The target was a UPF0033 domain-containing protein, or possibly one domain of it: MSDIQAAKILDLKGLPCPMPVVKMSQEIGSVNVGDIIEVHTTDPGSLSDFPAWAETSGNEVVDTEQGEFIKIFVKRNN

The starting binder was a nanobody (VHH): EVQLVESGGGLVQPGRSLTLSCAASGFTISDYNMGWYRQAPGKQRELVAAIVHGLRFYADSVKGRFTISRDNAKNSIYLQMNSLRPEDTALYYCARIDHYYFDGEENVWGQGTQVTVSS

Folding the sequences together gives this model.
């Protein structure tokens, strides 16, 4: 586990899929290319939705962590 | 000038199908993420289906039963609803999902079309 420094934390705990990936798509433009957003979710479907969204949008899921809630680290590439 | 107009709602029996339409004007739908939301009485509005960057996403409660689609020539999106259940009863909204987010308040919303599933 590397220390990933996020430019923004996006709290999406409690939101059912597909709402988290839609919220991410709305928010990704608020950070610079190269920045990482740390996303917090609770719906396990987010682990499928975020990589699919990242691939199509030209962005990247660089890490995930599963604990009390899910952390998804998304790097803006585009 | 920017408008979304939903149609196709109604009263149907459980197990039946219904198609919702949303005609857009004042903008080109292929330039935006688009979605269908619904709100049942006493509940918060929830996202049902969306087209985001060309991919289709669905709520778990409707996967396998609902299909979102887009017709660029008609500047419209649709929601095909199969195997309808009483819990699908809600006011259904078409939405344009903006890229620069202001907490849902920046979405362009239609006025909604009522779907009631009852025997």
């Amino acid at each position: 586990m590397s220390d990933i420094q996020a430019a923004k934390i996006l709290d999406l705990k409690g939101l059912p899929c597909p709402m988290p990936v839609v919220k991410m798509s709305q928010e990704i433009g608020s950070v610079n290319v190269g920045d990482i957003i740390e996303v917090h979710t609770t719906d396990p479907g987010s682990l499928s939705d975020f990589p699919a969204w990242a691939e199509t949008s030209g962005n990247e899921v660089v890490d995930t962590e599963q604990g009390e809630f899910i952390k998804i680290f998304v790097k803006r590439n585009n | 000038e920017v408008q979304l107009v939903e149609s196709g709602g109604g009263l149907v029996q459980p197990g039946r199908s219904l198609t919702l339409s949303c005609a857009a004007s004042g903008f080109t739908i292929s330039d935006y993420n688009m979605g269908w939301y619904r709100q049942a009485p006493g509940k918060q509005r929830e996202l049902v289906a969306a087209i985001v960057h060309g991919l289709r996403f669905y709520a778990d409660s409707v996967k396998g039963r609902f299909t979102i689609s887009r017709d660029n020539a008609k500047n419209s999106i649709y929601l095909q609803m199969n195997s309808l259940r009483p819990e699908d009863t809600a006011l259904y909204y078409c939405a344009r999902i903006d890229h620069y987010y202001f907490d849902g308040e920046e979405n362009v919303w239609g006025q909604g079309t009522q779907v009631t599933v009852s025997s």

The site lay mostly on helices, which contributed target M19, V21, V22, K23, S25 and Q26 in one stretch and G45, S48, D49, A52, W53, T56 and S57 in another. Target loops added L15, C17, P18 and D43. Residues are numbered sequentially along each chain, with no antibody numbering scheme.

All structures and effects on binding were computed with a model, and none was measured. Each candidate carried one change to the template, meaning the best design up to that point. The first template was the starting nanobody, which had no reliable pose on the target.

## Candidate 1: V52D

With V52D in CDR2, predicted affinity was lowered relative to the template. The change put a negative charge in place of a small hydrophobic side chain. Neither version could be placed confidently on the target, so no particular contact explained the loss, and V52 stayed.

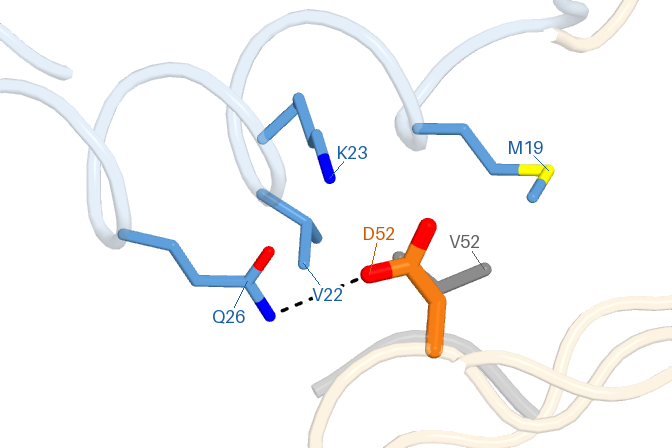
V52D near target M19, V22, K23 and Q26, with the old binder laid onto the new pose, the old side chain gray, the new one orange and target residues blue. Only one of the repeated predictions is pictured each time, with dashes for its possible hydrogen bonds; only those that persist from model to model count as bonds in the text.

## Candidate 2: A50M

Binding after A50M was predicted to be weaker. Methionine needs much more room than alanine, but with no dependable pose before or after, crowding at this CDR2 position was only a possibility. The template kept A50.

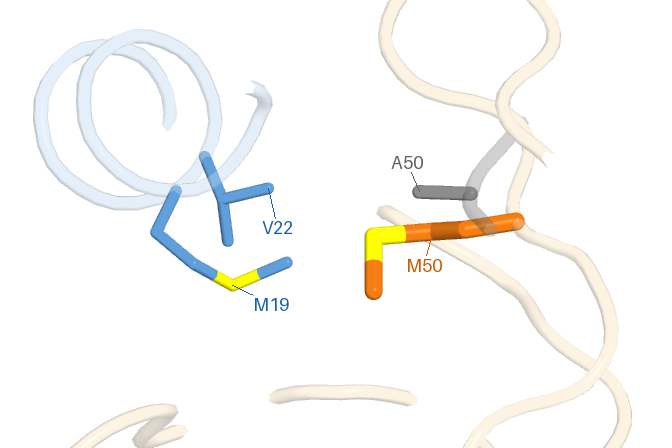
A50M shown with target M19 and V22.

## Candidate 3: A59M

The binder was changed by A59M, and modelled binding was impaired. This again replaced a CDR2 methyl group with a long, flexible side chain. The binder's placement remained uncertain, leaving the cause unknown, and the change was dropped.

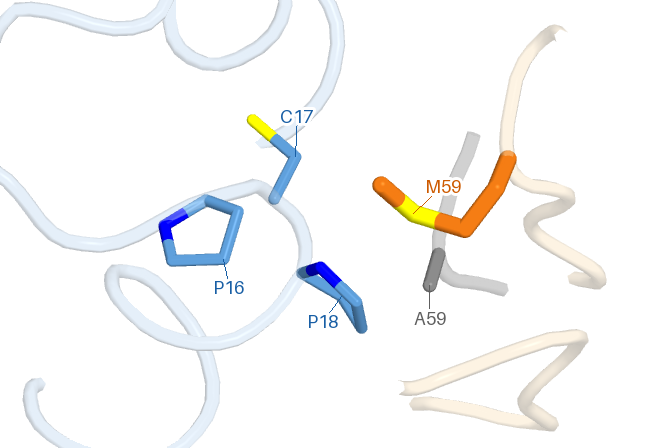
A59M shown with target P16, C17 and P18.

## Candidate 4: F57Y

For F57Y, computed affinity went down. Tyrosine preserved the aromatic ring at this CDR2 position and added a hydroxyl, which is costly to bury without a hydrogen-bond partner. There was no trustworthy pose against which to check that explanation, and F57 remained.

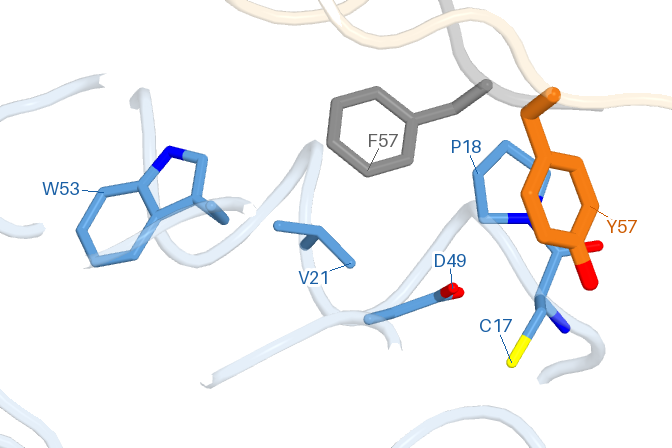
F57Y shown with target C17, P18, V21, D49 and W53.

## Candidate 5: Y100P

When Y100P was assessed, the binder underperformed the template in predicted binding. Proline removed an aromatic side chain from CDR3 and restricted its backbone. Either effect could have mattered, but the complex was too uncertain to tell. The template kept Y100.

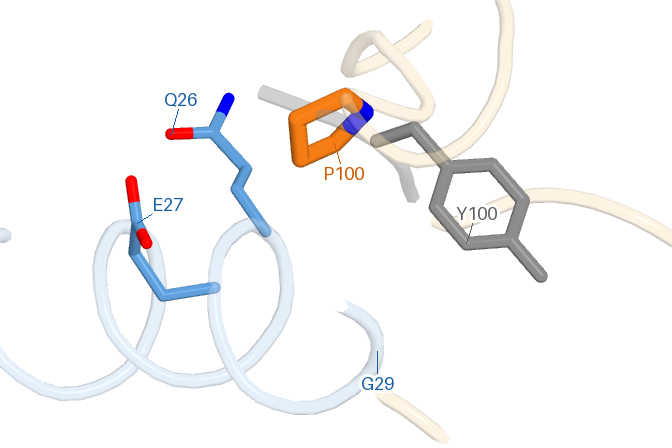
Y100P shown with target Q26, E27 and G29.

## Candidate 6: Y101T

Y101T, at the next CDR3 position, lowered the expected affinity relative to the template. A large ring gave way to a short, branched polar group. No contacts could be assigned with confidence to either residue, and Y101 was retained.

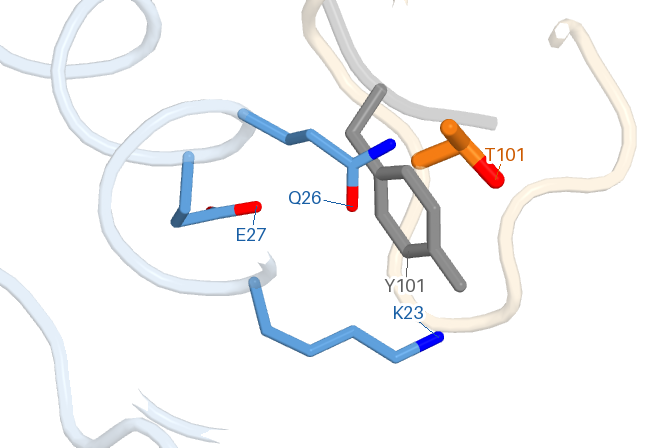
Y101T shown with target K23, Q26 and E27.

## Candidate 7: Y58S

After Y58S, modelled binding was weaker. Serine still offered a hydroxyl at this CDR2 position but lacked the reach and surface of tyrosine. The pose stayed unresolved, and the change was set aside.

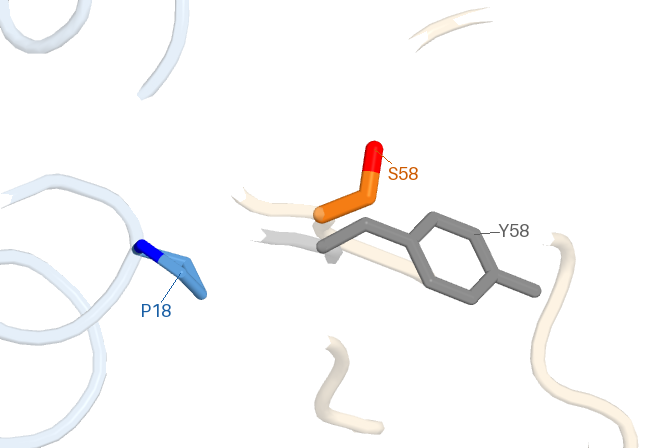
Y58S shown with target P18.

## Candidate 8: Y58L

The same position was changed by Y58L, and a predicted impairment followed, again without a credible pose. Since neither a small polar residue nor an aliphatic one matched tyrosine, its ring may have been useful, perhaps within the nanobody itself. Y58 stayed.

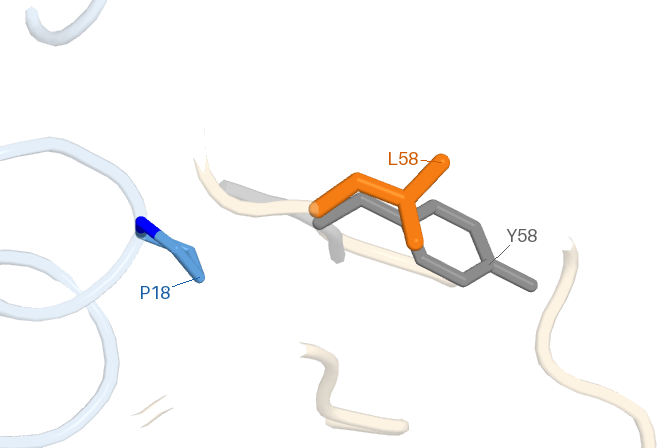
Y58L shown with target P18.

## Candidate 9: L55A

With L55A in CDR2, computed affinity went up. The binder now took a confident pose, in which A55 rested against target T56. A plausible reading was that the small methyl group let the loop approach the target helix where leucine had been too bulky. This candidate became the template.

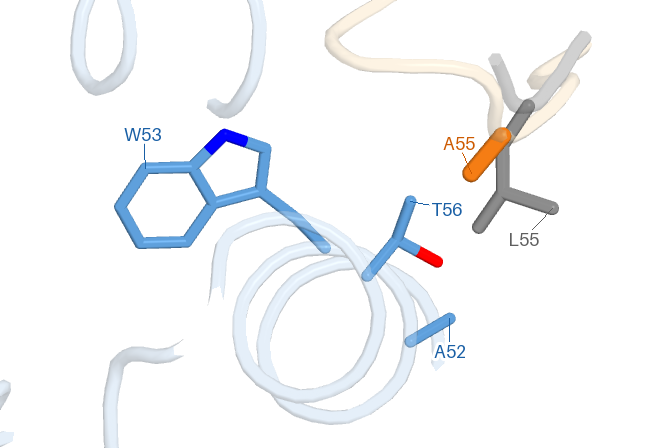
L55A shown with target A52, W53 and T56.

## Candidate 10: A55I

On assessment of A55I, the binder was predicted to fall far short of the template. Alanine had fitted against target T56, whereas isoleucine left no reliable pose. Leucine and isoleucine had now each fared worse than alanine, suggesting limited space at this position. A55 was kept.

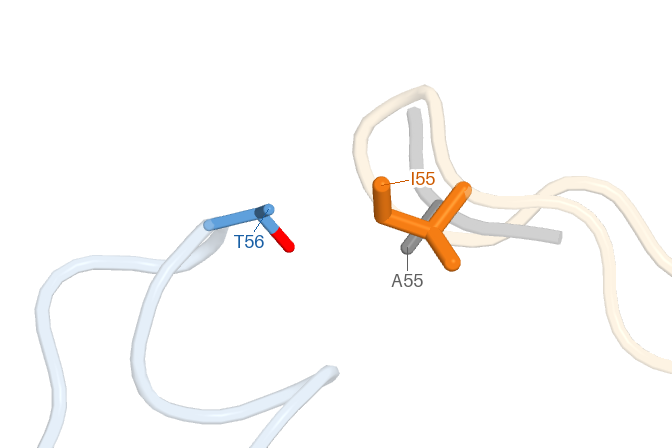
A55I shown with target T56.

## Candidate 11: V52S

Relative to the template, V52S lowered predicted affinity sharply. Binder V52 had packed against target W53, and with serine the binder could no longer be placed confidently. A small polar group was probably a poor substitute for valine's nonpolar surface beside the indole ring. The template was unchanged.

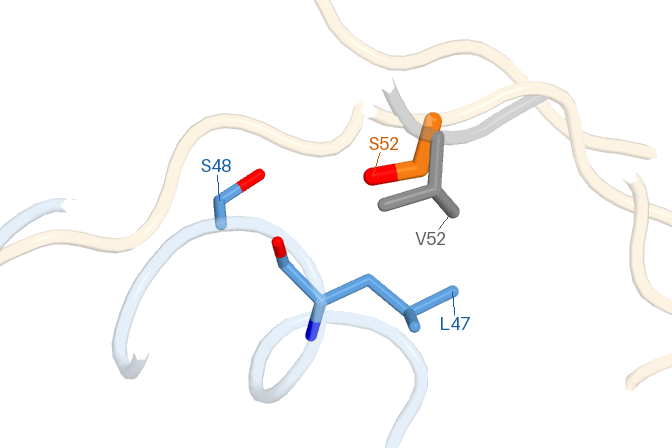
V52S shown with target L47 and S48, with the old binder laid onto the new pose.

## Candidate 12: F102Y

Binding after F102Y was predicted to be about the same. In CDR3, F102 had lain against target K23 and made a backbone hydrogen bond to it, while tyrosine held no consistent target contact. Those interactions apparently contributed little in this template, or their loss was offset. F102 stayed.

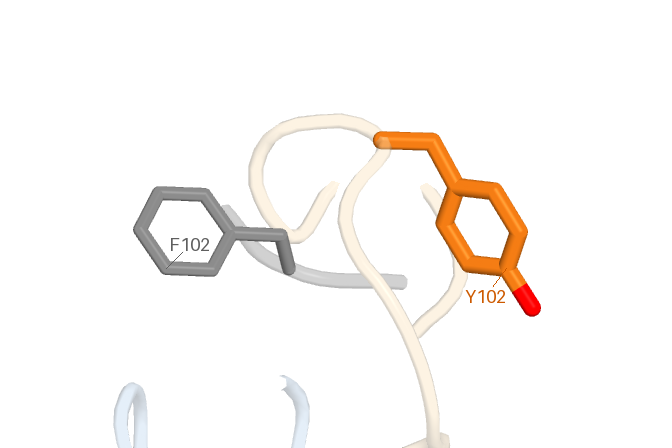
F102Y with the old binder laid onto the new pose and no target residue near enough to draw.

## Candidate 13: D103G

CDR3 was changed by D103G, with essentially no net effect on modelled binding. The aspartate had only grazed target K23. Glycine made no lasting contact, and the packing of binder F102 against target K23 was also lost. This again suggested that the template depended little on that lysine. The change was not carried forward.

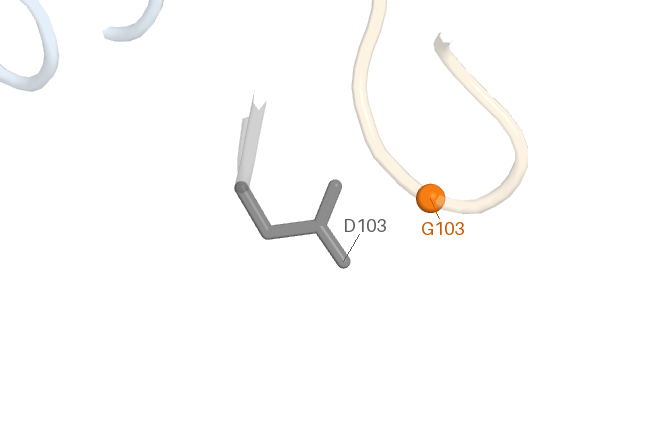
D103G with the old binder superimposed on the new pose and no target residue within drawing range.

## Candidate 14: V52W

For V52W, computed affinity went far down. Valine's contact with target W53 gave way to an uncertain pose, even though tryptophan offered more hydrophobic surface. Taken with the aspartate and serine results, this implied that binder position 52 needed a side chain both nonpolar and compact. V52 was retained.

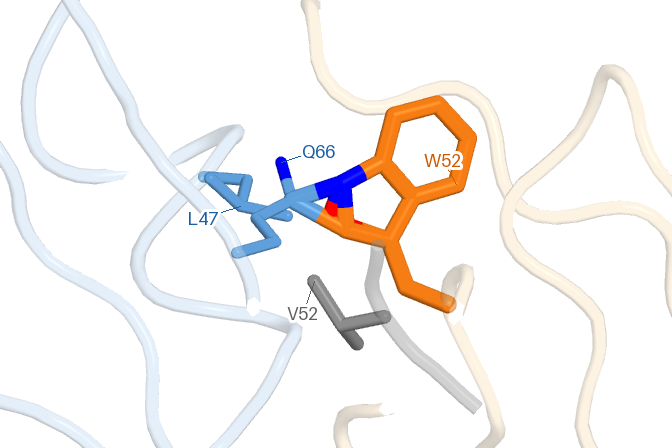
V52W shown with target L47 and Q66, with the old binder laid onto the new pose.

## Candidate 15: F57L

When F57L was assessed, the binder outperformed the template in predicted binding. Phenylalanine had contacted target P18, V21, D49, A52 and W53, of which leucine kept P18, V21 and D49. Elsewhere, binder A55 gained packing against target W53 and a backbone hydrogen bond to target T56, and binder H99 came against target Q26.

The smaller hydrophobic residue may have let CDR2 settle closer to the helix, a reading consistent with the earlier loss from the larger tyrosine. F57L joined L55A in the template.

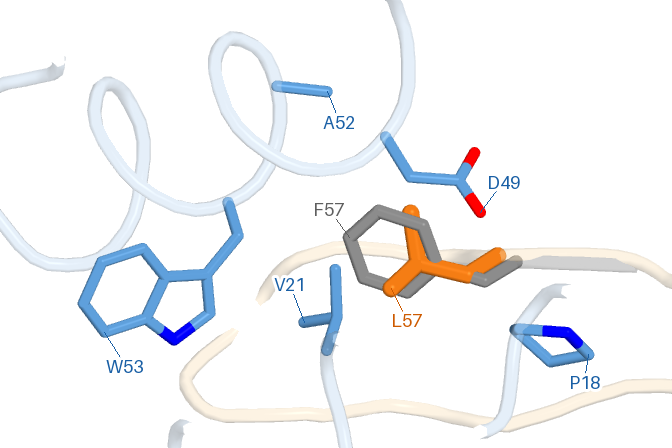
F57L shown with target P18, V21, D49, A52 and W53.

## Candidate 16: H53Q

With H53Q in CDR2, predicted affinity was raised far above that of the template. Like histidine, glutamine hydrogen-bonded to target W53, made a backbone hydrogen bond to target T56 and packed against target S57. The contact with target S25 disappeared, as did the packing of binder A55 on target T56 and of binder H99 on target Q26.

These contacts did not explain so large a gain. The flexible amide may have made the same bonds with less strain than the rigid ring. H53Q was carried forward.

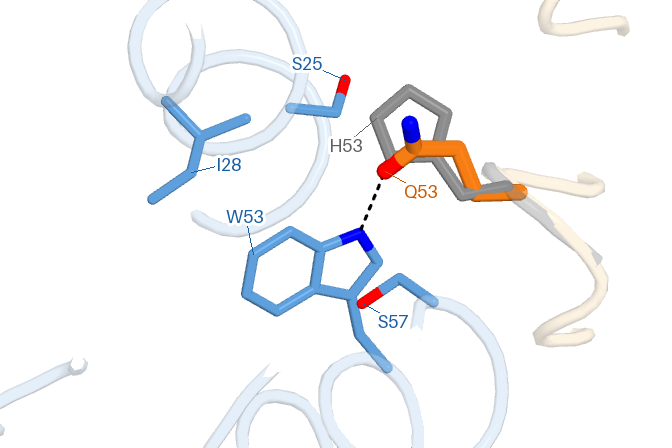
H53Q shown with target S25, I28, W53 and S57.

## Candidate 17: G104E

Binding after G104E was modelled as stronger. Glycine at this CDR3 position had made no stable target contact, and glutamate only brushed target M19. Other parts of the loop gained more: binder I97 packed against target V22, binder Y101 made a backbone hydrogen bond to target Q26, and binder F102 met target M19.

No salt bridge appeared, so the benefit was probably indirect, perhaps because replacing a flexible glycine favored a loop shape that suited the helix. G104E was kept.

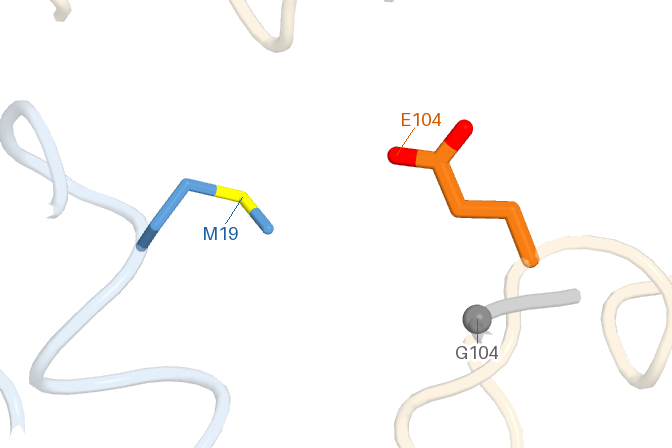
G104E shown with target M19, with the old binder laid onto the new pose.

## The resulting design

The best design carried H53Q+L55A+F57L+G104E and was predicted to bind far better than the start, with a confidently modelled interface.

Its sequence was: EVQLVESGGGLVQPGRSLTLSCAASGFTISDYNMGWYRQAPGKQRELVAAIVQGARLYADSVKGRFTISRDNAKNSIYLQMNSLRPEDTALYYCARIDHYYFDEEENVWGQGTQVTVSS

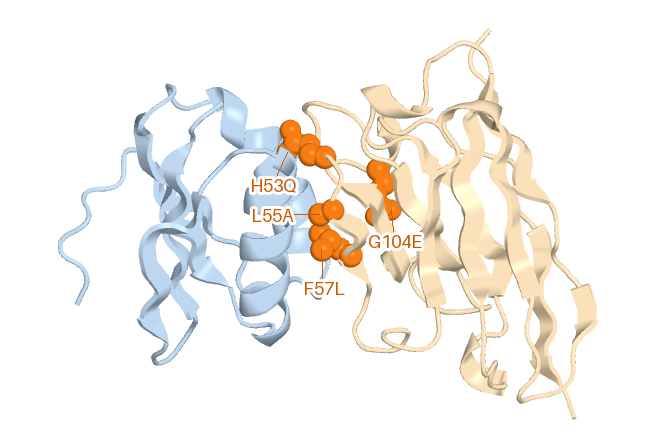
The whole final complex, with the target pale blue, the binder pale orange and the side chains that differ from the start as orange spheres.

## What the predictions favor

The predictions favored a compact CDR2 fitted around target W53 and T56. Binder position 52 did best with a small hydrophobe, valine, against target V21 and W53. Position 53 preferred glutamine to histidine, with hydrogen bonds to target W53 and T56. Position 55 favored alanine, which lay against target W53 and made a backbone hydrogen bond to target T56. Position 57 preferred leucine to an aromatic ring for covering target P18, V21 and D49.

CDR3 covered the other helical stretch. Nonpolar side chains did the packing, with binder I97 on target V22 and binder F102 on target L15, M19 and K23, while binder D98 and Y101 made backbone hydrogen bonds to target Q26. Glutamate was favored over glycine at binder position 104 despite making little contact. The neutral results at positions 102 and 103 preceded that change and might not hold in the final loop.

Outside these loops, binder N33 in CDR1 hydrogen-bonded to target S25, and binder framework residue L47 packed against target P18 and M19. Binder D60 sat near the like-charged target D43, a possible source of repulsion. None of these binder positions was varied, so their importance remained untested.

The predictions argued most strongly against serine or tryptophan at binder position 52 and isoleucine at 55. V52D, A50M, A59M, F57Y and the replacements of binder Y58, Y100 and Y101 were also disfavored, though only in a template without a reliable pose. Overall, they favored modest nonpolar side chains at binder positions 52, 55 and 57 around a flexible hydrogen-bonding residue at 53, and disfavored every tested change that added bulk to CDR2.